Reshaping a minibinder against an Anaerolineae glycosyltransferase

The target is a glycosyltransferase family 1 protein from Anaerolineae, possibly just one domain of it: MSIEPGYIFYLGGFDKRKNLSAVIRAFAIVKGACDETVLVIAGKLPQEDTPFTPDPRRLAAEAGLPQNSVRFLGFVPESAKPALYRGARLFIFPSEYEGFGYPPLEALACGTPVVGSHTASMPEIVGDAGVLLAPSDTEGLAGAMIHILTDDGYHAELRHRAINQAAKFSWQRTAVLTFDAYHQALSLYA

The starting binder has 66 residues: QTFDDLSPEQKKFVNKAVKEFREAFSDVLDEIFGPDMSPEDKKLKQSLTNKYTKEFKKFLVKKILQ

The two are predicted to dock like this:
């Protein structure tokens, strides 16, 4: 299955705190302004539709989205993720909770701008390489996505900021490991 | 609290670490940019390499002198 580059991308779980309902409602607004845009959703789909783990397929149907406008990929192996991130125009992740895993940082490491929440560690991870809003701000999320989709200059600037942010985290880790090696060498001669 | 405040042995360590960092970090940026870098991407890669090599040296000197 091939997917034309330029889509909006989500990857993750589907528990209520991930705010897929806000993603899908915002995308319905985006569809009105950018009719050709596709939302690509990766992650193992829920087996049961519950208030705590709402089924995104039901949410898309309730929003009146055309069946081919939202693509559900299911489970995606690690080897396939870089191409999915790089093919995306933006990564959408308005989660209320960040316990572990770093999908926003993975997107940045592929040069993909992030639209997400200003909760938990997201401001530190994303910095100026995206747009952070309240998780329930559906209209704000839609506005941010439309801006990135329709303004190539703005998208290019955010891409450069995304690459810079990923590079920053990489050098910081290397610097800590290098100093640990220096400190360990000194202790061998104590 | 600058590079000049280091001992000769500490200076040698820092210089070697900075050289090795620059080479390794260039490979990290290749992974970030992915295949098929544009001329603009190549310029940005060089700029980021210079910027973060300088920050790396500054961090390392500061930590050694603490």
């Amino acid at each position: 299955m091939s997917i034309e580059p330029g889509y909006i991308f989500y990857l993750g779980g589907f528990d209520k705190r991930k705010n897929l309902s806000a993603v899908i409602r915002a995308f319905a607004i985006v569809k009105g302004a950018c009719d050709e845009t596709v939302l690509v959703i990766a992650g193992k789909l829920p087996q049961e539709d519950t208030p705590f783990t709402p089924d995104p397929r039901r949410l898309a149907a309730e929003a009146g989205l055309p069946q081919n406008s939202v693509r559900f990929l299911g489970f995606v192996p690690e080897s396939a993720k870089p191409a999915l991130y790089r093919g995306a125009r933006l990564f959408i992740f308005p989660s209320e909770y960040e316990g572990f895993g770093y999908p926003p940082l993975e997107a940045l490491a592929c040069g993909t701008p992030v639209v997400g929440s200003h909760t938990a560690s997201m401001p530190e991870i994303v910095g100026d390489a995206g747009v952070l809003l309240a998780p329930s701000d559906t209209e704000g999320l839609a506005g941010a996505m439309i801006h990135i989709l329709t303004d190539d200059g703005y998208h290019a600037e955010l891409r450069h900021r995304a690459i810079n942010q990923a590079a920053k985290f990489s050098w910081q880790r290397t610097a800590v490991l290098t100093f640990d090696a220096y400190h360990q060498a000194l202790s061998l001669y104590a | 609290q600058t590079f000049d405040d280091l001992s000769p042995e500490q200076k040698k360590f820092v210089n070697k670490a900075v050289k090795e960092f620059r080479e390794a970090f260039s490979d990290v940026l290749d992974e970030i940019f992915g295949p098929d870098m544009s001329p603009e991407d190549k310029k940005l890669k060089q700029s980021l390499t210079n910027k973060y090599t300088k920050e790396f040296k500054k961090f390392l000197v500061k930590k050694i002198l603490q």

Two binder helices lie against a helical stretch of the target, where charged and polar residues such as Arg159 and His160 give way to the rings of Trp171, Phe179 and Tyr182. The target's Arg86 sits to one side. All structures and outcomes here are computed, not measured. Each round alters the parent sequence, meaning the best design so far. Changes are always in the binder, and the residues they touch are the target's.

Round 1 makes Q10L and F25W in the first helix, where Gln10 hydrogen-bonds to Tyr182 and Phe25 rests on Ala167, Ser170 and Trp171. Predicted affinity increases, and both changes are kept. Leu10 finds no lasting partner, while Trp25 retains the old contacts and adds Thr174. The larger ring is a plausible source of the gain, though the pairing leaves that open.

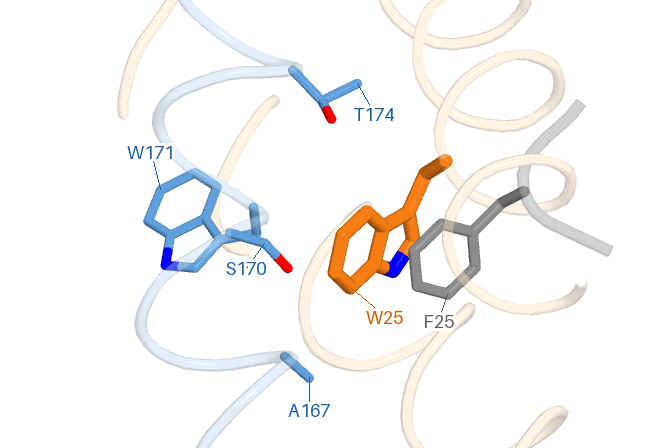
F25W beside the target's Ala167, Ser170, Trp171 and Thr174, with the old side chain gray, the new one orange and target residues blue. In every panel, a dashed line is a polar contact in that particular model; some don't hold up in repeat predictions, and the text doesn't count them.

Round 2 tries F13Y and K16L. Phe13 lies against Tyr182 and Leu186, and Lys16 also leans on Tyr182. Predicted affinity holds about level, so the parent sequence stays. Tyr13 trades Tyr182 for Ala185 and Tyr189, and Leu16 only grazes Tyr182. Gains and losses may cancel.

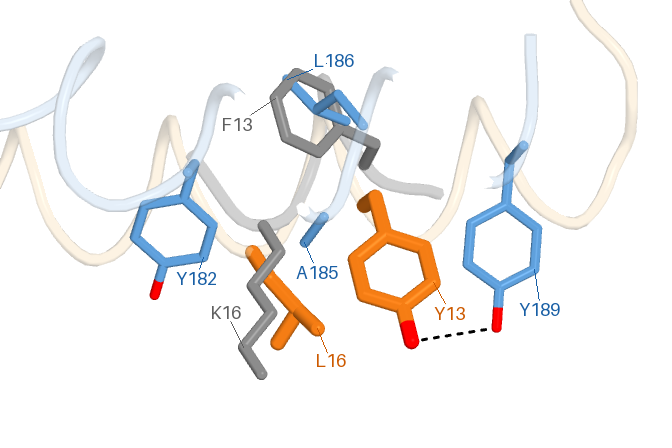
F13Y and K16L with the target's Tyr182, Ala185, Leu186 and Tyr189.

Round 3 replaces the same phenylalanine, still on Tyr182 and Leu186, with F13L alone. This design outperforms in silico and becomes the parent sequence. Leu13 sits against Ala185, Leu186 and Tyr189. The binder's Glu9 and Leu10 now reach Tyr189 too, and its Glu20 hydrogen-bonds to Tyr182. A smaller hydrophobic side chain may let this end of the helix settle more snugly.

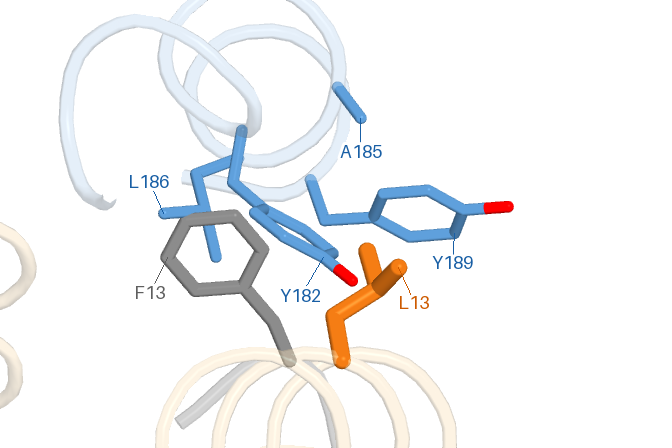
F13L with the target's Tyr182, Ala185, Leu186 and Tyr189.

Round 4 pairs A24T with F59L. Ala24 just brushes Thr174, while Phe59, in the second helix, touches Phe179. The model sees little difference, and neither change is kept. Thr24 meets Thr174 more fully, but Leu59 has no steady hold on the target. Either the effects offset each other or neither matters much.

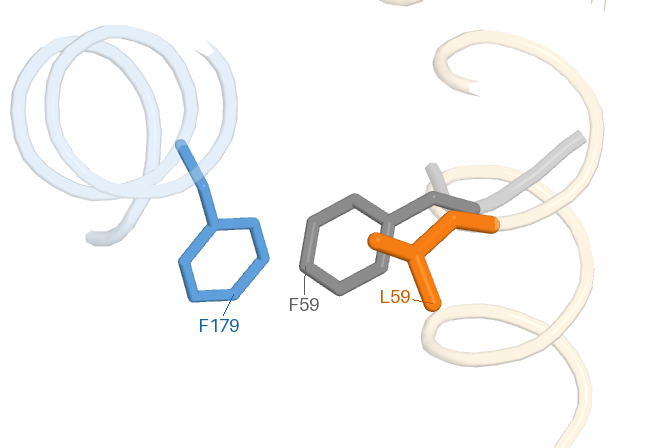
F59L near the target's Phe179.

In round 5, D41Y and F59Q replace an aspartate that forms a salt bridge with Arg159 and a hydrogen bond with His160, and the phenylalanine on Phe179. The design is far less likely to bind, by the model, and is dropped. It cannot be placed reliably, so its contacts are unknown. Tyrosine lacks the charge for a salt bridge, a reasonable suspect, but Gln59 could contribute.

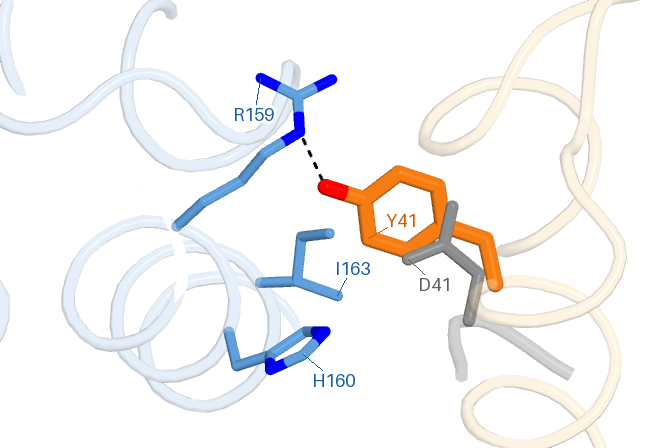
D41Y with the target's Arg159, His160 and Ile163.

Round 6 tests W25M, at the tryptophan spanning Ala167, Ser170, Trp171 and Thr174. Predicted affinity decreases sharply, and the tryptophan stays. Met25 reaches only Ala167 and Trp171, and the binder's Asp41 loses its hydrogen bond to His160. Methionine is hydrophobic but slim and flexible, and probably cannot cover this patch as a broad ring does.

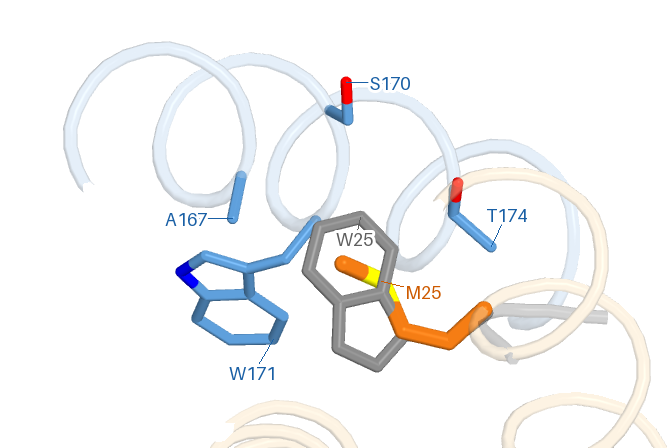
W25M with the target's Ala167, Ser170, Trp171 and Thr174.

Round 7 makes Y52V in the second helix, where the tyrosine lies on Ala167 and Trp171. The change is expected to hurt badly and is discarded. No dependable model of the complex emerges. Valine is much shorter and less comfortable in a helix, so it may leave a gap beside Trp171 or unsettle the binder itself.

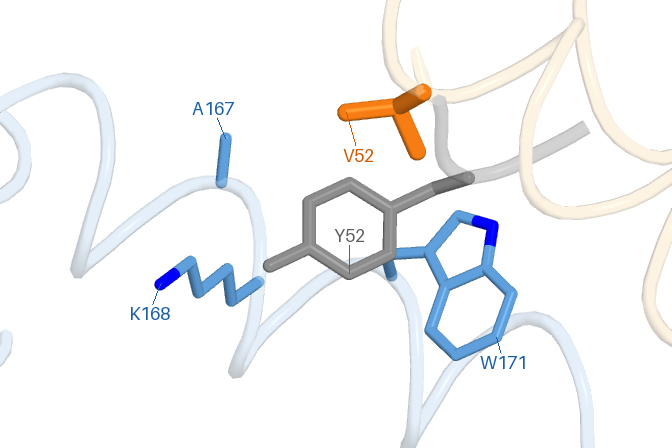
Y52V with the target's Ala167, Lys168 and Trp171.

Round 8 combines A17M and I32S. Ala17 touches Tyr182, and Ile32 touches Ile163. Predicted affinity increases, and the pair joins the parent sequence. Met17 extends across Phe179, Tyr182 and Leu186, while Ser32 hydrogen-bonds to the backbone of Ala109. Filling hydrophobic space and adding a polar anchor could both help, apparently enough to outweigh losses elsewhere, including the bond between the binder's Asp41 and His160.

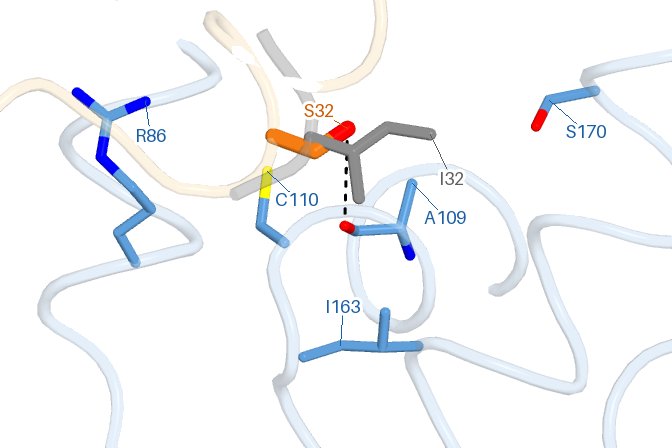
I32S with the target's Arg86, Ala109, Cys110, Ile163 and Ser170.

Round 9 brings L13I, E31N and L44K. Leu13 now contacts Tyr182, Ala185, Leu186 and Tyr189, the backbone of Glu31 hydrogen-bonds to Arg86, and Leu44 rests on His160 and Ile163. The trio underperforms by a wide margin in silico and is set aside. Ile13 loses Tyr182 and Ala185, Asn31 preserves the backbone bond, and Lys44 merely skims His160 and Asn164. Looser packing at positions 13 and 44 could explain this, though the blame cannot be divided.

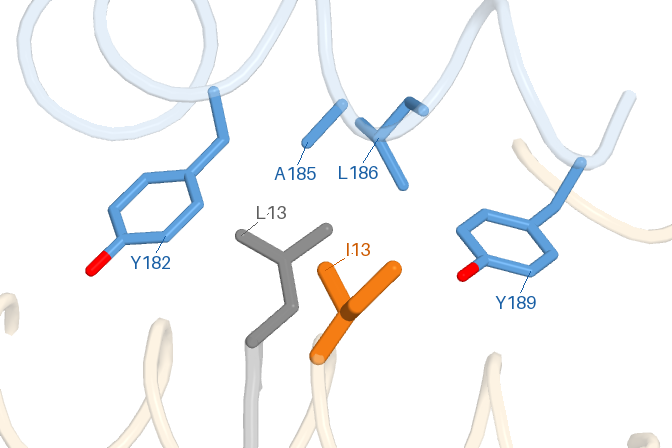
L13I with the target's Tyr182, Ala185, Leu186 and Tyr189.

Round 10 makes only E31R, at the glutamate whose backbone bonds to Arg86. Predicted affinity decreases, so Glu31 remains. The backbone bond survives, and the contacts offer no explanation. One possibility is that a positive side chain is unwelcome so near the target's arginine.

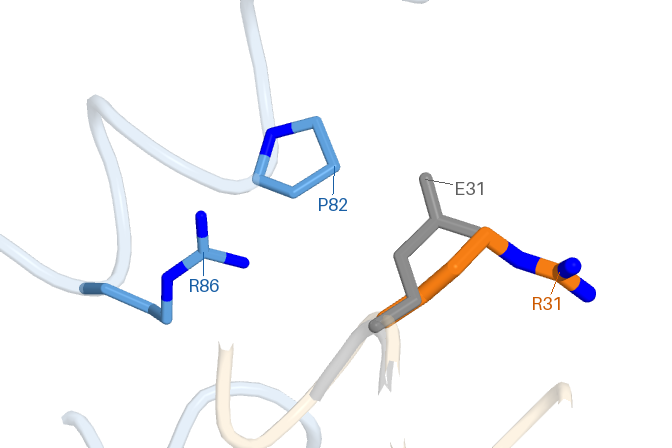
E31R with the target's Pro82 and Arg86.

Round 11 introduces E20K, F33L and F59V. Glu20 leans on Tyr182 and hydrogen-bonds to it, Phe33 touches Ile163, and Phe59 by now has no consistent partner. The result is more likely to bind, by the model, and all three changes carry forward. Lys20 stays against Tyr182 without the hydrogen bond, Leu33 keeps Ile163, and Val59 grazes Trp171. Elsewhere in the binder, Met17 gains Thr178, and Ser32 exchanges its bond to Ala109 for packing against Ala109 and Cys110. The benefit may come from this resettling, with no one change clearly responsible.

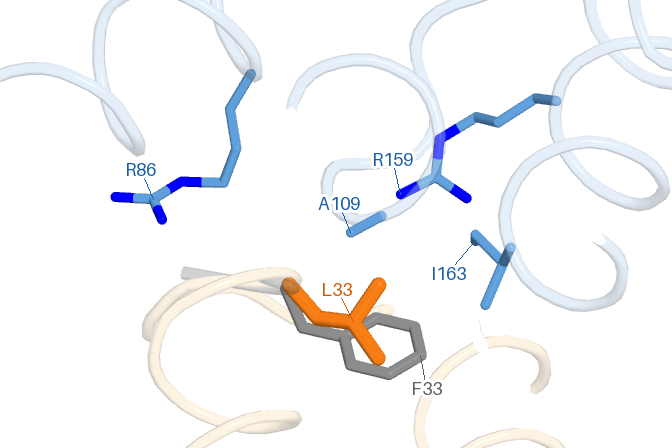
F33L with the target's Arg86, Ala109, Arg159 and Ile163.

Round 12 tries E9L, where the glutamate lies against Tyr189, and L44S, where the leucine covers His160 and Ile163. Predicted affinity decreases steeply, and the parent sequence stands. Leu9 still meets Tyr189, but Ser44 hardly reaches either of the leucine's partners. Lost hydrophobic cover at position 44 is the likelier cause, echoing the design with lysine there.

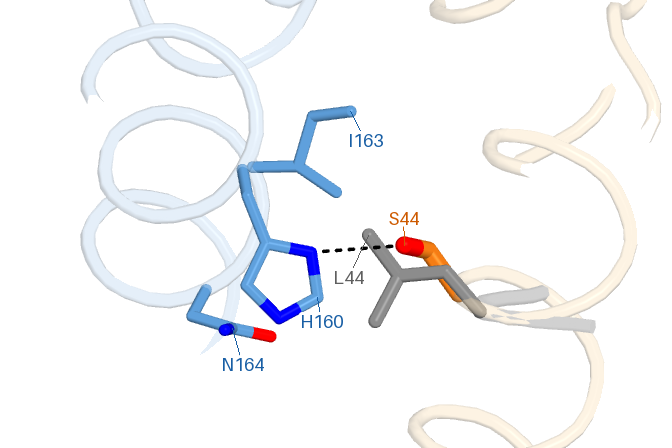
L44S with the target's His160, Ile163 and Asn164.

In round 13, F21I and L44H replace the ring on Trp171, Thr174 and Ala175 and the leucine on His160 and Ile163. Together they are expected to hurt severely, and neither is kept. The binder's placement becomes uncertain. Isoleucine offers less surface than phenylalanine and histidine is more polar than leucine, so either might weaken the packing.

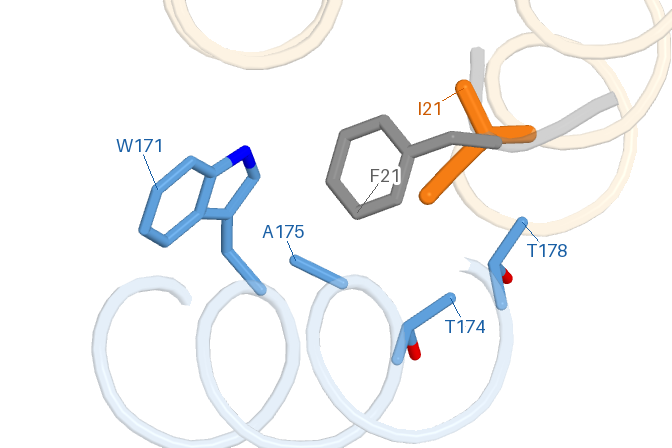
F21I with the target's Trp171, Thr174, Ala175 and Thr178.

Round 14 makes M17Q and E31V. Met17 spans Thr178, Phe179, Tyr182 and Leu186, while Glu31 touches Pro82 alongside its backbone bond to Arg86. This version underperforms in silico and is dropped. Val31 maintains both contacts, but Gln17 holds only Tyr182, and the binder's Leu13 slips off Tyr182 and Leu186. A polar amide probably suits this greasy patch poorly, although the missing charge at position 31 may also count.

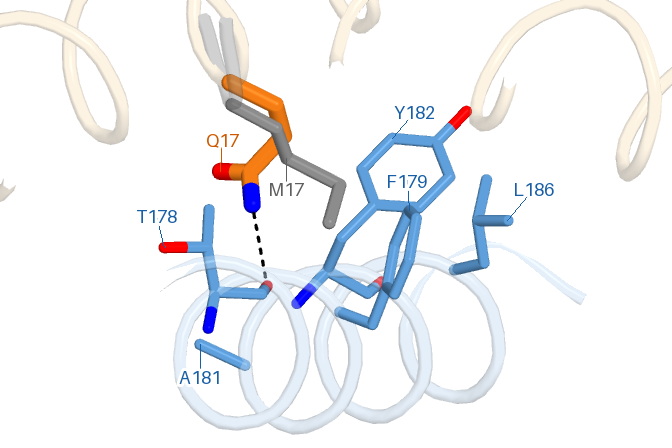
M17Q with the target's Thr178, Phe179, Ala181, Tyr182 and Leu186.

Round 15 puts M17W and E31D at the same positions, again replacing the methionine that runs from Thr178 to Leu186 and the glutamate by Pro82 and Arg86. By the model, binding is much less likely, and the parent sequence is retained. Trp17 touches Thr178, Ala181 and Tyr182 but misses Phe179 and Leu186. Asp31 keeps the backbone bond and loses Pro82. The binder's Glu9 and Leu10 also leave Tyr189, suggesting that the bulky ring lifts this end of the helix, though the aspartate's share is unknown.

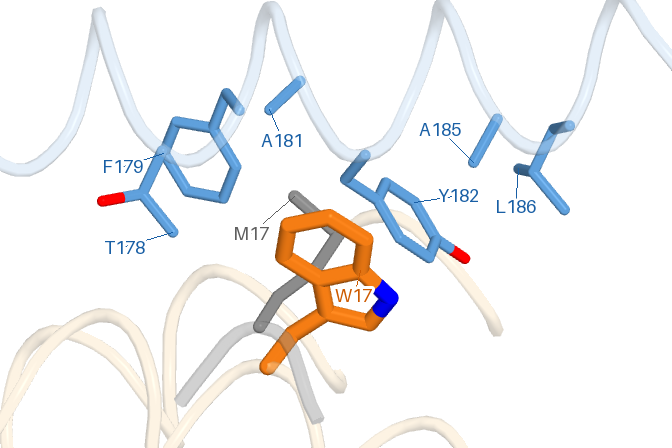
M17W with the target's Thr178, Phe179, Ala181, Tyr182, Ala185 and Leu186.

Round 16 combines F56W and V59D. Phe56 sits on Ala175 and Thr178, and Val59 lightly touches Trp171. Predicted affinity decreases greatly, and both changes are discarded. With no trustworthy bound structure, the reason is a guess: tryptophan may crowd the space, or aspartate may put a charge too near a hydrophobic surface.

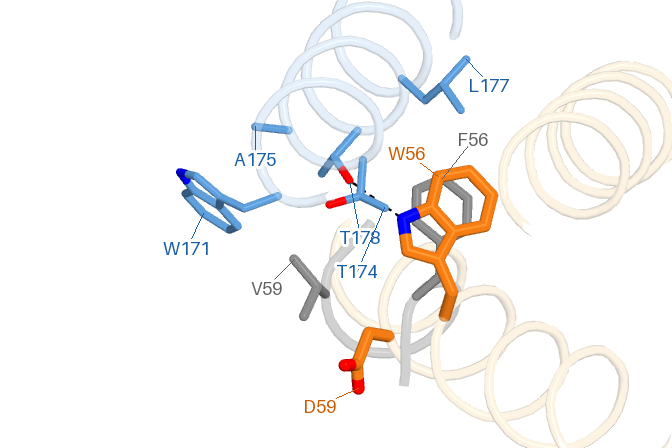
F56W and V59D with the target's Trp171, Thr174, Ala175, Leu177 and Thr178.

The best design comes from round 11 and carries Q10L, F13L, A17M, E20K, F25W, I32S, F33L and F59V. It far outperforms the start in silico, with a confidently modelled interface.

Its sequence is: QTFDDLSPELKKLVNKMVKKFREAWSDVLDESLGPDMSPEDKKLKQSLTNKYTKEFKKVLVKKILQ

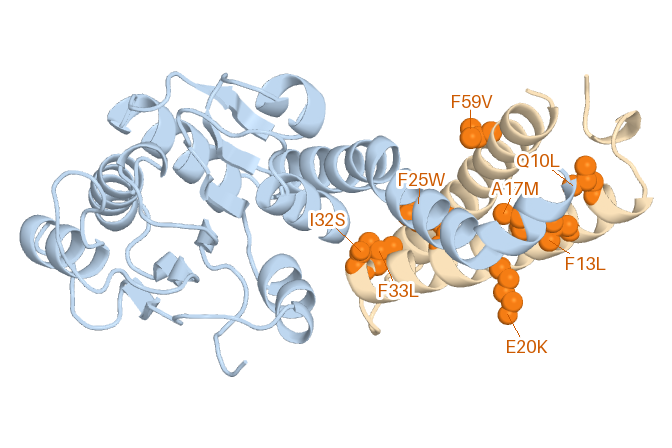
The whole final complex, with the target pale blue, the binder pale orange and the side chains that differ from the start as orange spheres.

Against this target, the predictions favor aromatic rings around Trp171 and aliphatic side chains on either side. Single changes give the clearest support to the binder's Trp25 and Tyr52 near Ala167 and Trp171, to Leu13 near Leu186 and Tyr189, and to glutamate over arginine at position 31, beside Arg86. Combined changes suggest, less firmly, flexible Met17 across Phe179 and Tyr182, Leu44 on His160 and Ile163, and small Ser32 by Ala109. They also suggest keeping the binder's Phe21 and Phe56 on Ala175, and Asp41 paired with Arg159.

The predictions argue against giving up the rings at binder positions 21, 25 and 52, and against polar side chains at 17 and 44. More bulk is no safe remedy either, since the designs with tryptophan at 17 or 56 are both predicted to bind much more weakly.